The target is the FAD assembly factor SdhE from Hyphomicrobium.

Target sequence: MSDELEVRRRRALWRAGHRGTKELDILVGRFADARLAGMSLDDLEGFERFLKATEPEIQHWLLGPEGGAAGTEFADVVDEIRRFHGLA

Starting minibinder sequence: MSRKWARVQMRVHELLFENLQVDAKNPKGDPKNLARAKRAYRKAKKNFKKAEKIYKKGKKAKSAKKANRYFRKVLKYWRKFLKHFRRFNYLDSQ

Predicted structure:
Amino acid sequence: MSDELEVRRRRALWRAGHRGTKELDILVGRFADARLAGMSLDDLEGFERFLKATEPEIQHWLLGPEGGAAGTEFADVVDEIRRFHGLA
Amino acid sequence: MSRKWARVQMRVHELLFENLQVDAKNPKGDPKNLARAKRAYRKAKKNFKKAEKIYKKGKKAKSAKKANRYFRKVLKYWRKFLKHFRRFNYLDSQ
């Protein structure tokens, strides 16, 4: 139902903005602010799984020397976040 | 250190500095921490600006070896920026 989907989006938005460090709050949270409303259900489900990754993993993927999450299910979402911020 | 890597790092630090500037204009912490938070902001800004100047020299370097030397120097100032950036955010969260 659309109300249940809206609850999921609001929950994902909150989780994206509360990562525990300011840098990740900015990188993940601002992306979510801009893109969550436009995600399909499949994209939202992938994003929800991404939000469950550990902070060191997310930091490595977004900020690490090589950048990206190649070889994981998160490769596309990480590339999107990096492109959104001009990191790619 | 490659030019690609340095560009990514500089962009990330720019995003953090832009956020810091916004928060410093409208502090949200306990007023008793304001003087310390302002000092942390000034130190963060000083180090960010030093890193920015050195990064620009690395961008303009004619050889990859010379560029890499500059980018290694920038790391020191990015580290100092992050120290004071995190200090400001801690004080502003109290």

All structures and binding effects here are model predictions, and experiments might show otherwise.

The first step changed the binder's valine 8 to isoleucine and arginine 11 to glutamate. Both original residues, on the first helix, rested against the target's Leu87, and Arg11 also hydrogen-bonded to the backbone of target His85. The predicted interface was far worse than that of the starting design, which remained the working design. The variant could not be placed reliably on the target. Glutamate cannot donate arginine's hydrogen bond, a plausible cause, although the two substitutions were not separated.

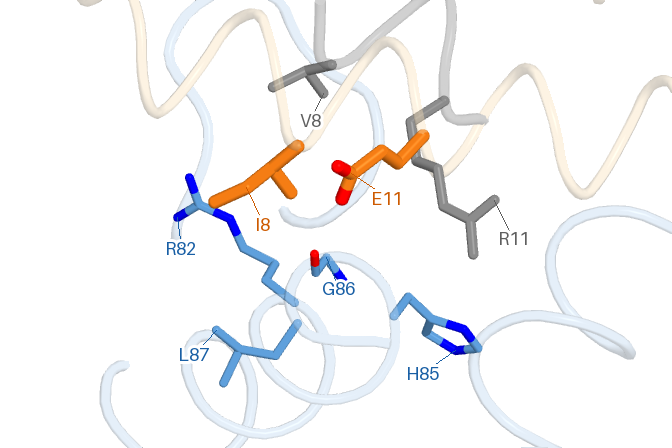
Arginine 11 to glutamate and valine 8 to isoleucine, with old side chains gray, new ones orange, and target Arg82, His85, Gly86 and Leu87 blue. The close-ups each come from a single predicted structure, whose polar contacts are dashed; the text goes by what most predictions agree on, which may be fewer bonds.

Step 2 changed leucine 82 to lysine on the binder's third helix, where the leucine had no lasting contact with the target. With lysine in place, predicted binding was far stronger, and this became the working design. Lys82 only grazed the target's Glu23. A positive charge near that carboxylate may have helped, but so light a contact did not explain the size of the gain.

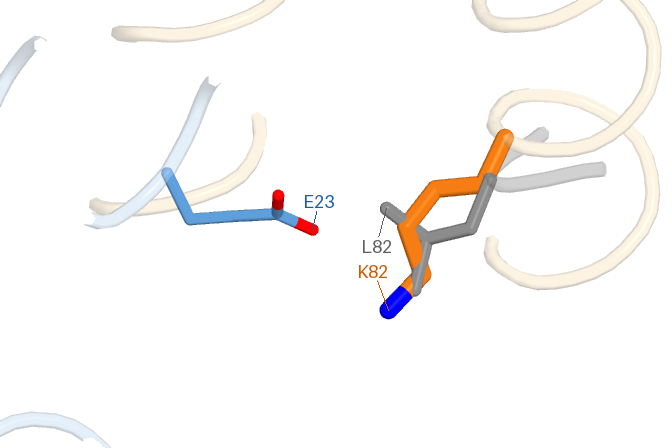
Leucine 82 to lysine, with target Glu23.

Step 3 changed the binder's leucine 15, which lay against target His85, to aspartate. The mutant's predicted binding was greatly diminished, and the leucine stayed. No dependable binding mode emerged. Aspartate is short and costly to strip of water, so it probably suited this partly hydrophobic patch poorly.

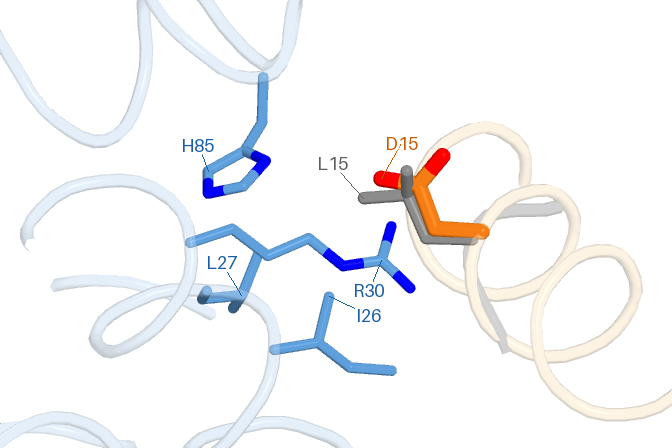
Leucine 15 to aspartate, overlaid on the earlier pose, with target Ile26, Leu27, Arg30 and His85.

Step 4 changed arginine 7 to tyrosine and leucine 16 to isoleucine on the binder's first helix. Arg7 had hydrogen-bonded to the backbone of target Gly86, while Leu16 leaned on target Lys22 and Glu23. The prediction flagged a large affinity loss, and neither substitution was kept. Tyr7 still bonded to Gly86, and Ile16 retained Glu23 but not Lys22. The lost charge or isoleucine's different branching could have mattered, though the contacts changed little for such a drop.

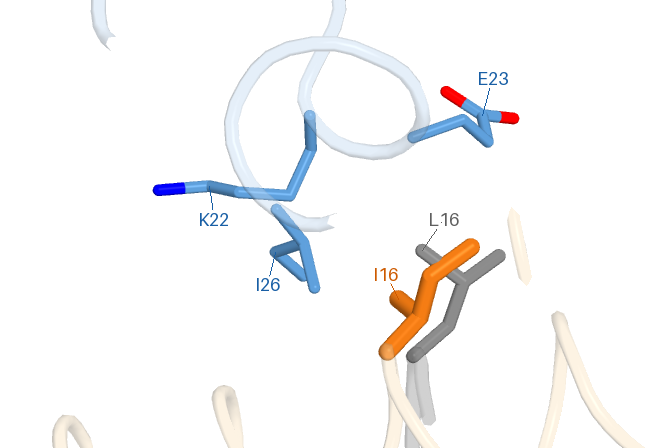
Leucine 16 to isoleucine, with target Lys22, Glu23 and Ile26.

Step 5 changed the binder's glutamine 9 to methionine and asparagine 19 to serine. Gln9 had a hydrogen bond to the backbone of target Leu63, and Asn19 sat against target Ile26. The computed effect on binding was an improvement, and both substitutions entered the working design. Met9 only brushed Leu63, and Ser19 lightly touched the target's Lys22, Ile26 and Arg30, while binder Trp5 gained contact with target Gly64. The helix may have settled more favorably, but neither substitution could be credited alone.

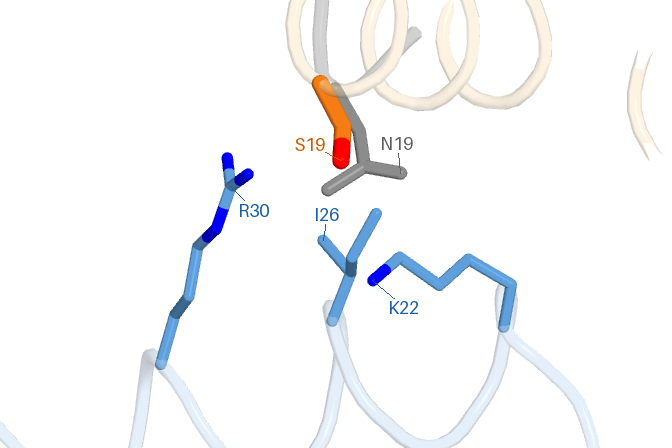
Asparagine 19 to serine, with target Lys22, Ile26 and Arg30.

Step 6 changed leucine 75 to methionine, at a position on the binder's third helix with no persistent target contact. The predicted interface was about as good as that of the working design, which kept its leucine. Methionine did not engage the target either, so this exchange of similar hydrophobic residues probably had little to act on.

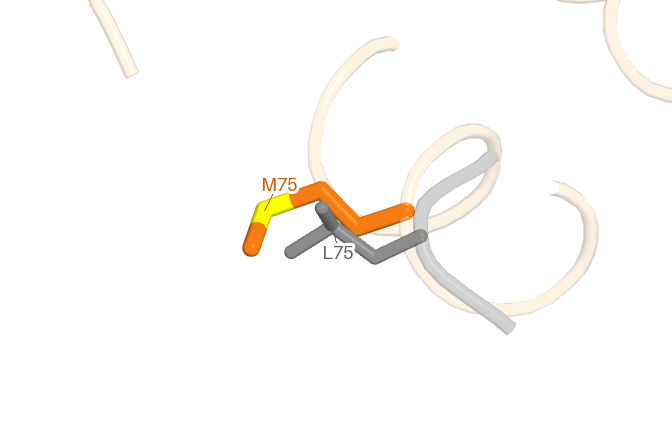
Leucine 75 to methionine, with no target residue near enough to draw.

Step 7 changed the binder's tryptophan 5 to valine and valine 12 to arginine. Trp5 had covered target Gly64 and Pro65 and hydrogen-bonded to the Leu63 backbone; Val12 touched target Glu23 and Leu63. With this pair in place, predicted binding was far weaker, and both were dropped. Val5 fell out of steady contact, while Arg12 kept Leu63 and formed a salt bridge with Glu23.

Elsewhere, binder Lys4 paired with target Glu66, binder Ser19 settled on target Ile26, and binder Arg7 moved its backbone bond from target Leu87 to Ala88. The binder's Leu16 lost target Lys22, and its Lys82 lost a salt bridge that the working design made to Glu23. The new charge pairs apparently could not offset the losses, among them the tryptophan's broad contact.

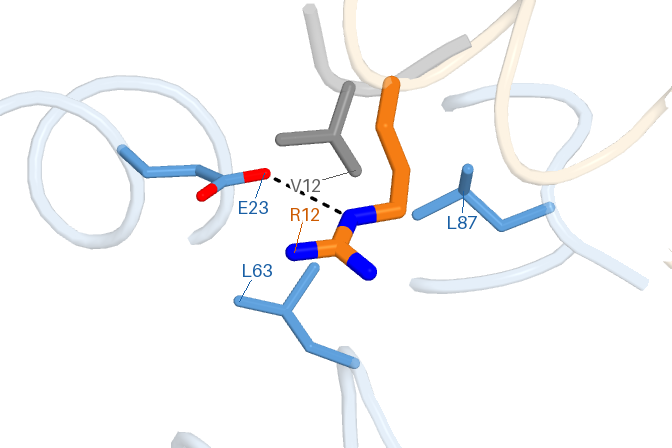
Valine 12 to arginine, with target Glu23, Leu63 and Leu87.

Step 8 changed the binder's tryptophan 5 to alanine and leucine 16 to methionine. Trp5 had engaged the target from Leu63 to Pro65, and Leu16 had met its Lys22 and Glu23. Predicted binding of this mutant was sharply diminished, so the working design stood. Its placement on the target was uncertain. Alanine's methyl group could hardly replace an indole ring, though Met16 may have contributed too.

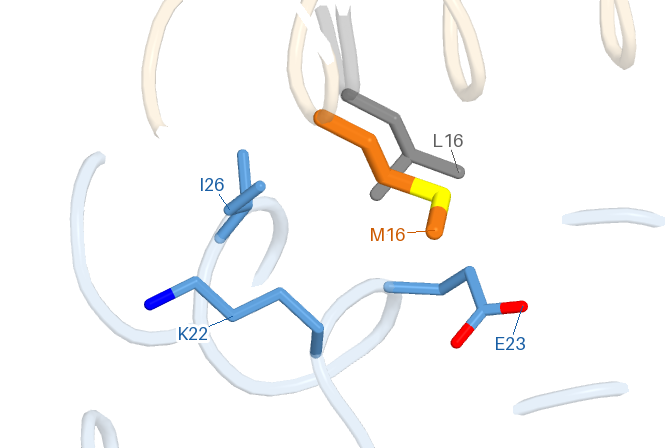
Leucine 16 to methionine, with target Lys22, Glu23 and Ile26.

Step 9 changed aspartate 23 to glycine on the binder's first helix. The aspartate was only in marginal contact with target Lys22 at this stage. The model flagged a large loss of affinity, and the substitution was discarded. Gly23 held no target contact, the binder shifted, and its Arg7 and Val8 lost their hold on target Leu87. Glycine may have loosened the helix as well as removing a favorable charge near Lys22.

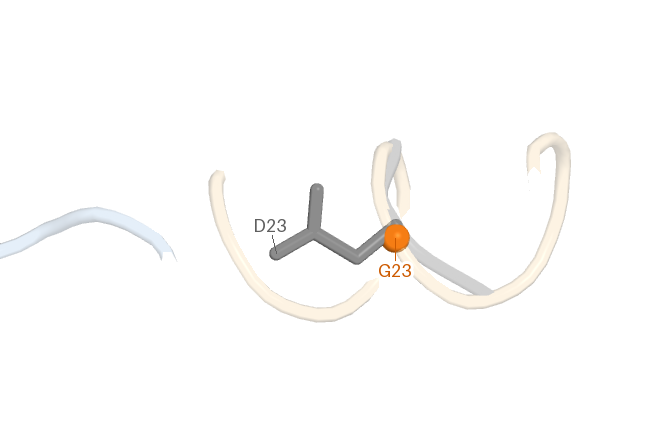
Aspartate 23 to glycine, with the old binder overlaid on the new pose and no target residue near enough to draw.

Step 10 changed phenylalanine 85, which rested on target Lys22 from the binder's third helix, to leucine. The predicted effect on binding was roughly neutral, and the working design retained phenylalanine. Leu85 made no regular contact with the target, suggesting that the ring's contact with Lys22 contributed little.

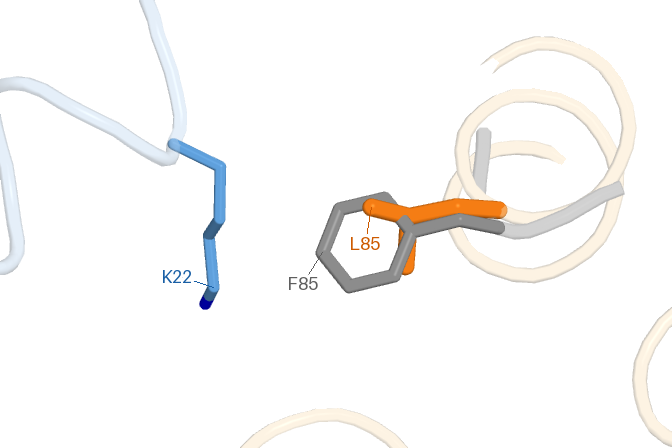
Phenylalanine 85 to leucine, with target Lys22.

Step 11 changed the binder's tryptophan 5 to isoleucine, replacing the ring that bonded to the target's Leu63 backbone and lay over Gly64 and Pro65. The modelled interface was far worse than the working design's, so tryptophan stayed. Ile5 made no sustained contact. This single substitution suggested that hydrophobicity alone was insufficient: like valine and alanine, isoleucine lacks the indole's reach, flat face and hydrogen-bond donor.

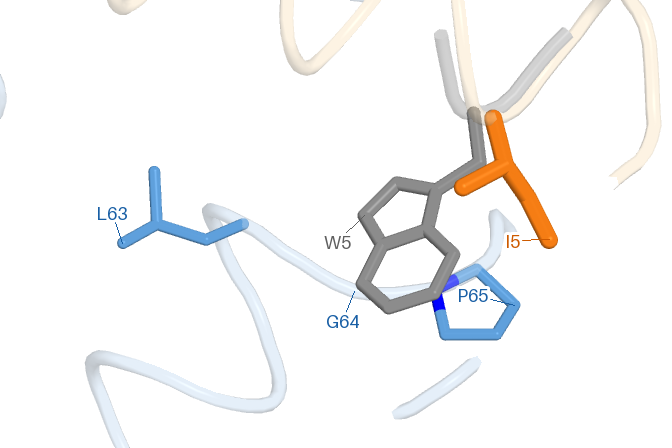
Tryptophan 5 to isoleucine, with target Leu63, Gly64 and Pro65.

Step 12 changed the binder's leucine 16 to alanine and phenylalanine 85 to methionine. Both had touched target Lys22, and Leu16 also touched Glu23. With these in place, binding was expected to be far weaker, and neither was adopted. The model found no convincing arrangement for the complex. Since position 85 had tolerated leucine, shortening Leu16 was the likelier cause, though thinning both contacts together may have mattered.

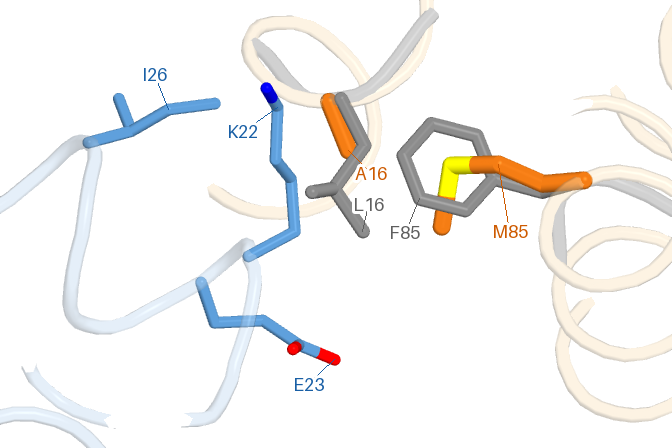
Leucine 16 to alanine and phenylalanine 85 to methionine, overlaid on the earlier pose, with target Lys22, Glu23 and Ile26.

Step 13 changed the binder's valine 12 to tyrosine and asparagine 68 to glutamine. Val12 had contacted target Glu23 and Leu63, whereas Asn68, on the third helix, had no steady partner on the target. The mutant's predicted binding was enhanced, and it became the working design. Tyr12 kept both contacts and reached target Leu27, while Gln68 stayed clear.

Binder Ser19 gained contact with target Ile26 and a hydrogen bond to Arg30, and binder Arg7 bonded to the backbone of target Ala88. The binder's Leu16 lost target Lys22, and its Lys82 lost the Glu23 salt bridge. The ring plausibly filled the space between the target's leucines better, although its effect was not isolated.

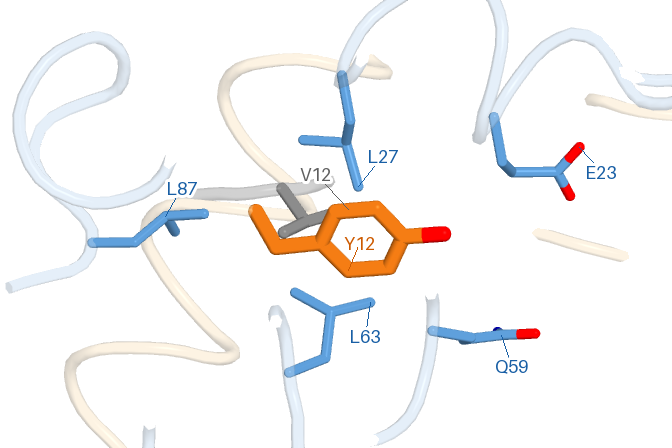
Valine 12 to tyrosine, with target Glu23, Leu27, Gln59, Leu63 and Leu87.

Step 14 changed the binder's arginine 11 to leucine and leucine 15 to valine. Arg11 had bonded to the target's His85 backbone and lain along Leu87, while Leu15 rested on His85. The prediction pointed to a large affinity loss, and the pair was set aside. No trustworthy pose resulted. Losing a hydrogen-bond donor and shortening its neighbor probably weakened the hold around His85.

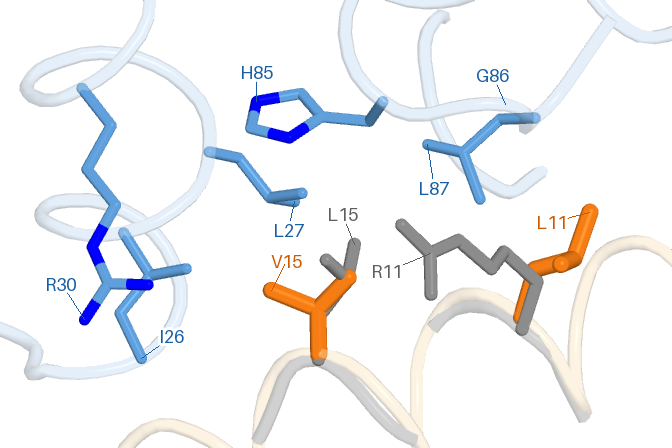
Arginine 11 to leucine and leucine 15 to valine, overlaid on the earlier pose, with target Ile26, Leu27, Arg30, His85, Gly86 and Leu87.

Step 15 changed the binder's tyrosine 12, which touched target Glu23, Leu27 and Leu63, to proline. The computed effect was a large reduction in binding, and tyrosine was retained. The variant had no well-defined position on the target. Proline removed the aromatic ring and, lacking a backbone NH, probably distorted the helix carrying most of the interface.

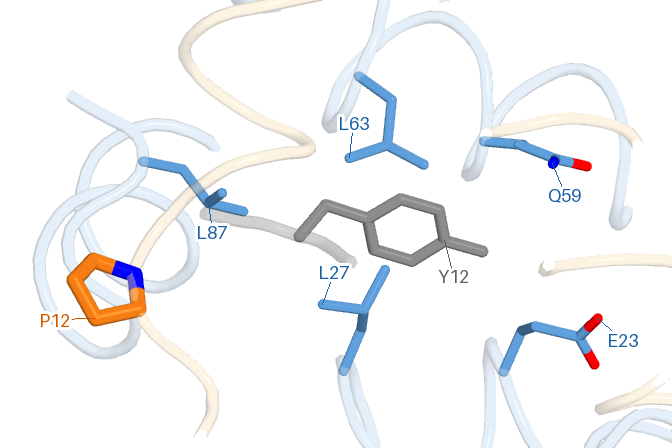
Tyrosine 12 to proline, overlaid on the earlier pose, with target Glu23, Leu27, Gln59, Leu63 and Leu87.

Step 16 changed the binder's tyrosine 12 to arginine and leucine 15 to methionine. Tyr12 had spanned target Glu23, Leu27 and Leu63, and Leu15 had met target His85. The predicted interface was far poorer than that of the working design, which was left unchanged. Arg12 formed a salt bridge with Glu23 and touched the target's Leu63 and Leu87, while Met15 reached its Ile26, Leu27 and His85. However, binder Trp5 lost its contacts from Leu63 to Pro65, so the new side chains may have pushed that anchor away.

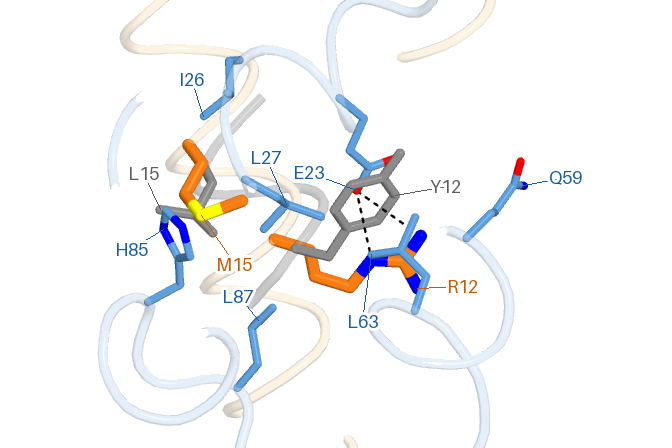
Tyrosine 12 to arginine and leucine 15 to methionine, with target Glu23, Ile26, Leu27, Gln59, Leu63, His85 and Leu87.

Step 17 changed the binder's arginine 11 to tyrosine and tyrosine 12 to isoleucine. Arg11 had engaged the target's His85 backbone and Leu87, and Tyr12 its Glu23, Leu27 and Leu63. With both replaced, modelled binding was far weaker, and they were restored. The variant could not be docked with confidence. Because the isoleucine-like valine had been workable at position 12, losing Arg11 seemed the larger problem.

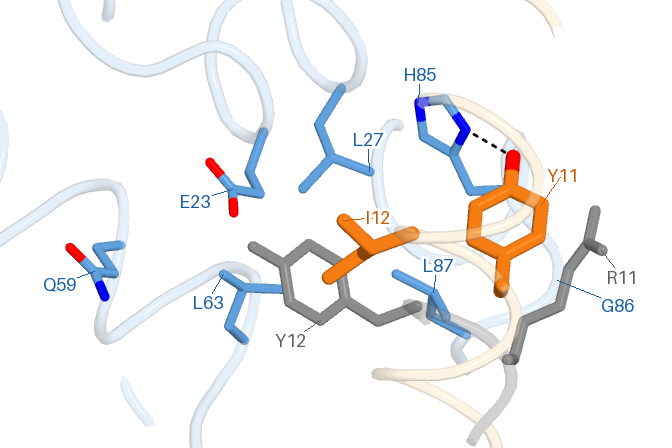
Arginine 11 to tyrosine and tyrosine 12 to isoleucine, with target Glu23, Leu27, Gln59, Leu63, His85, Gly86 and Leu87.

Step 18 changed the binder's arginine 11 to leucine and phenylalanine 85 to tyrosine. Arg11 had held the target's His85 backbone and Leu87, and Phe85 lay against target Lys22 and Glu23. The mutant's predicted binding was much diminished, and it was not carried forward. Tyr85 preserved both contacts, but Leu11 only skimmed target Gly86 and Leu87, and binder Arg7 lost its backbone bonds to target Gly86 and Ala88. This suggested that Arg11 helped hold the target's C-terminal tail within reach of Arg7.

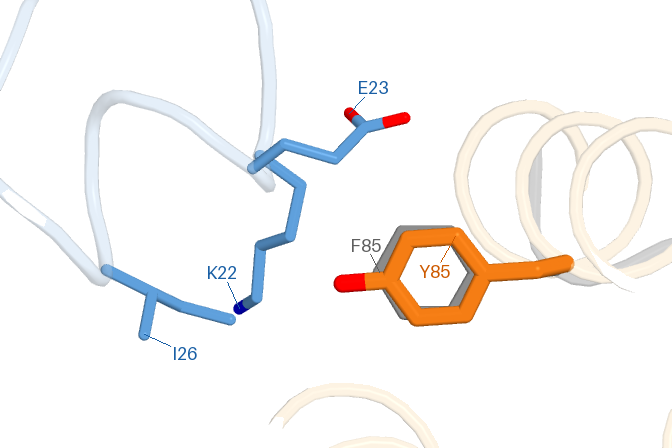
Phenylalanine 85 to tyrosine, with target Lys22, Glu23 and Ile26.

The best design was the one from step 13, with a confidently modelled interface and predicted binding far better than at the start. It carried glutamine 9 to methionine, valine 12 to tyrosine, asparagine 19 to serine, asparagine 68 to glutamine and leucine 82 to lysine.

Final sequence: MSRKWARVMMRYHELLFESLQVDAKNPKGDPKNLARAKRAYRKAKKNFKKAEKIYKKGKKAKSAKKAQRYFRKVLKYWRKFKKHFRRFNYLDSQ

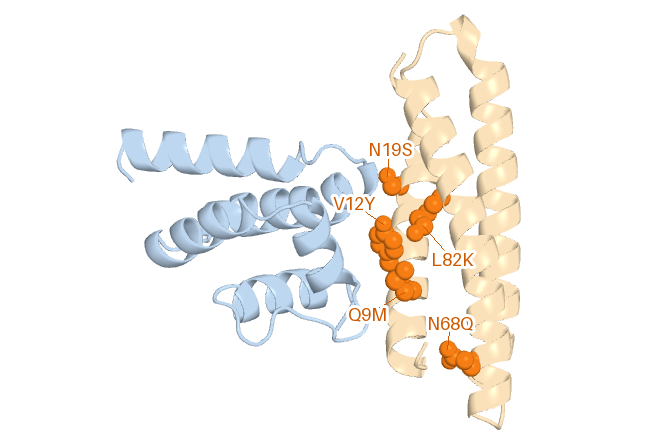
The final complex, with the target pale blue, the binder pale orange and the side chains that differ from the start as orange spheres.

On this target, the predictions favored an interface carried mainly by the binder's first helix. Position 5 needed tryptophan to cover target Gly64 and Pro65 and bond to the Leu63 backbone. Arginines at 7 and 11 supplied hydrogen bonds to the target's backbone at His85, Gly86 and Ala88, with binder Val8 against target Leu87. Every variant lacking Arg11 fared far worse, though each had a second substitution. Tyrosine at 12 and leucines at 15 and 16 provided the central packing, and a small polar serine at 19 fitted beside target Ile26 and Arg30.

Around the target's Lys22 and Glu23, the predictions favored complementary charges: binder Asp23 for the former, and binder Arg86, with Lys82 nearby, for the latter. Binder Phe85 and Asn89 also touched Lys22, although position 85 tolerated leucine. The predictions argued against small or aliphatic replacements for Trp5, aspartate at 15, proline at 12 and glycine at 23. They also gave no support to arginine at 12, whose added salt bridge came only in much poorer designs that had lost the tryptophan's contacts.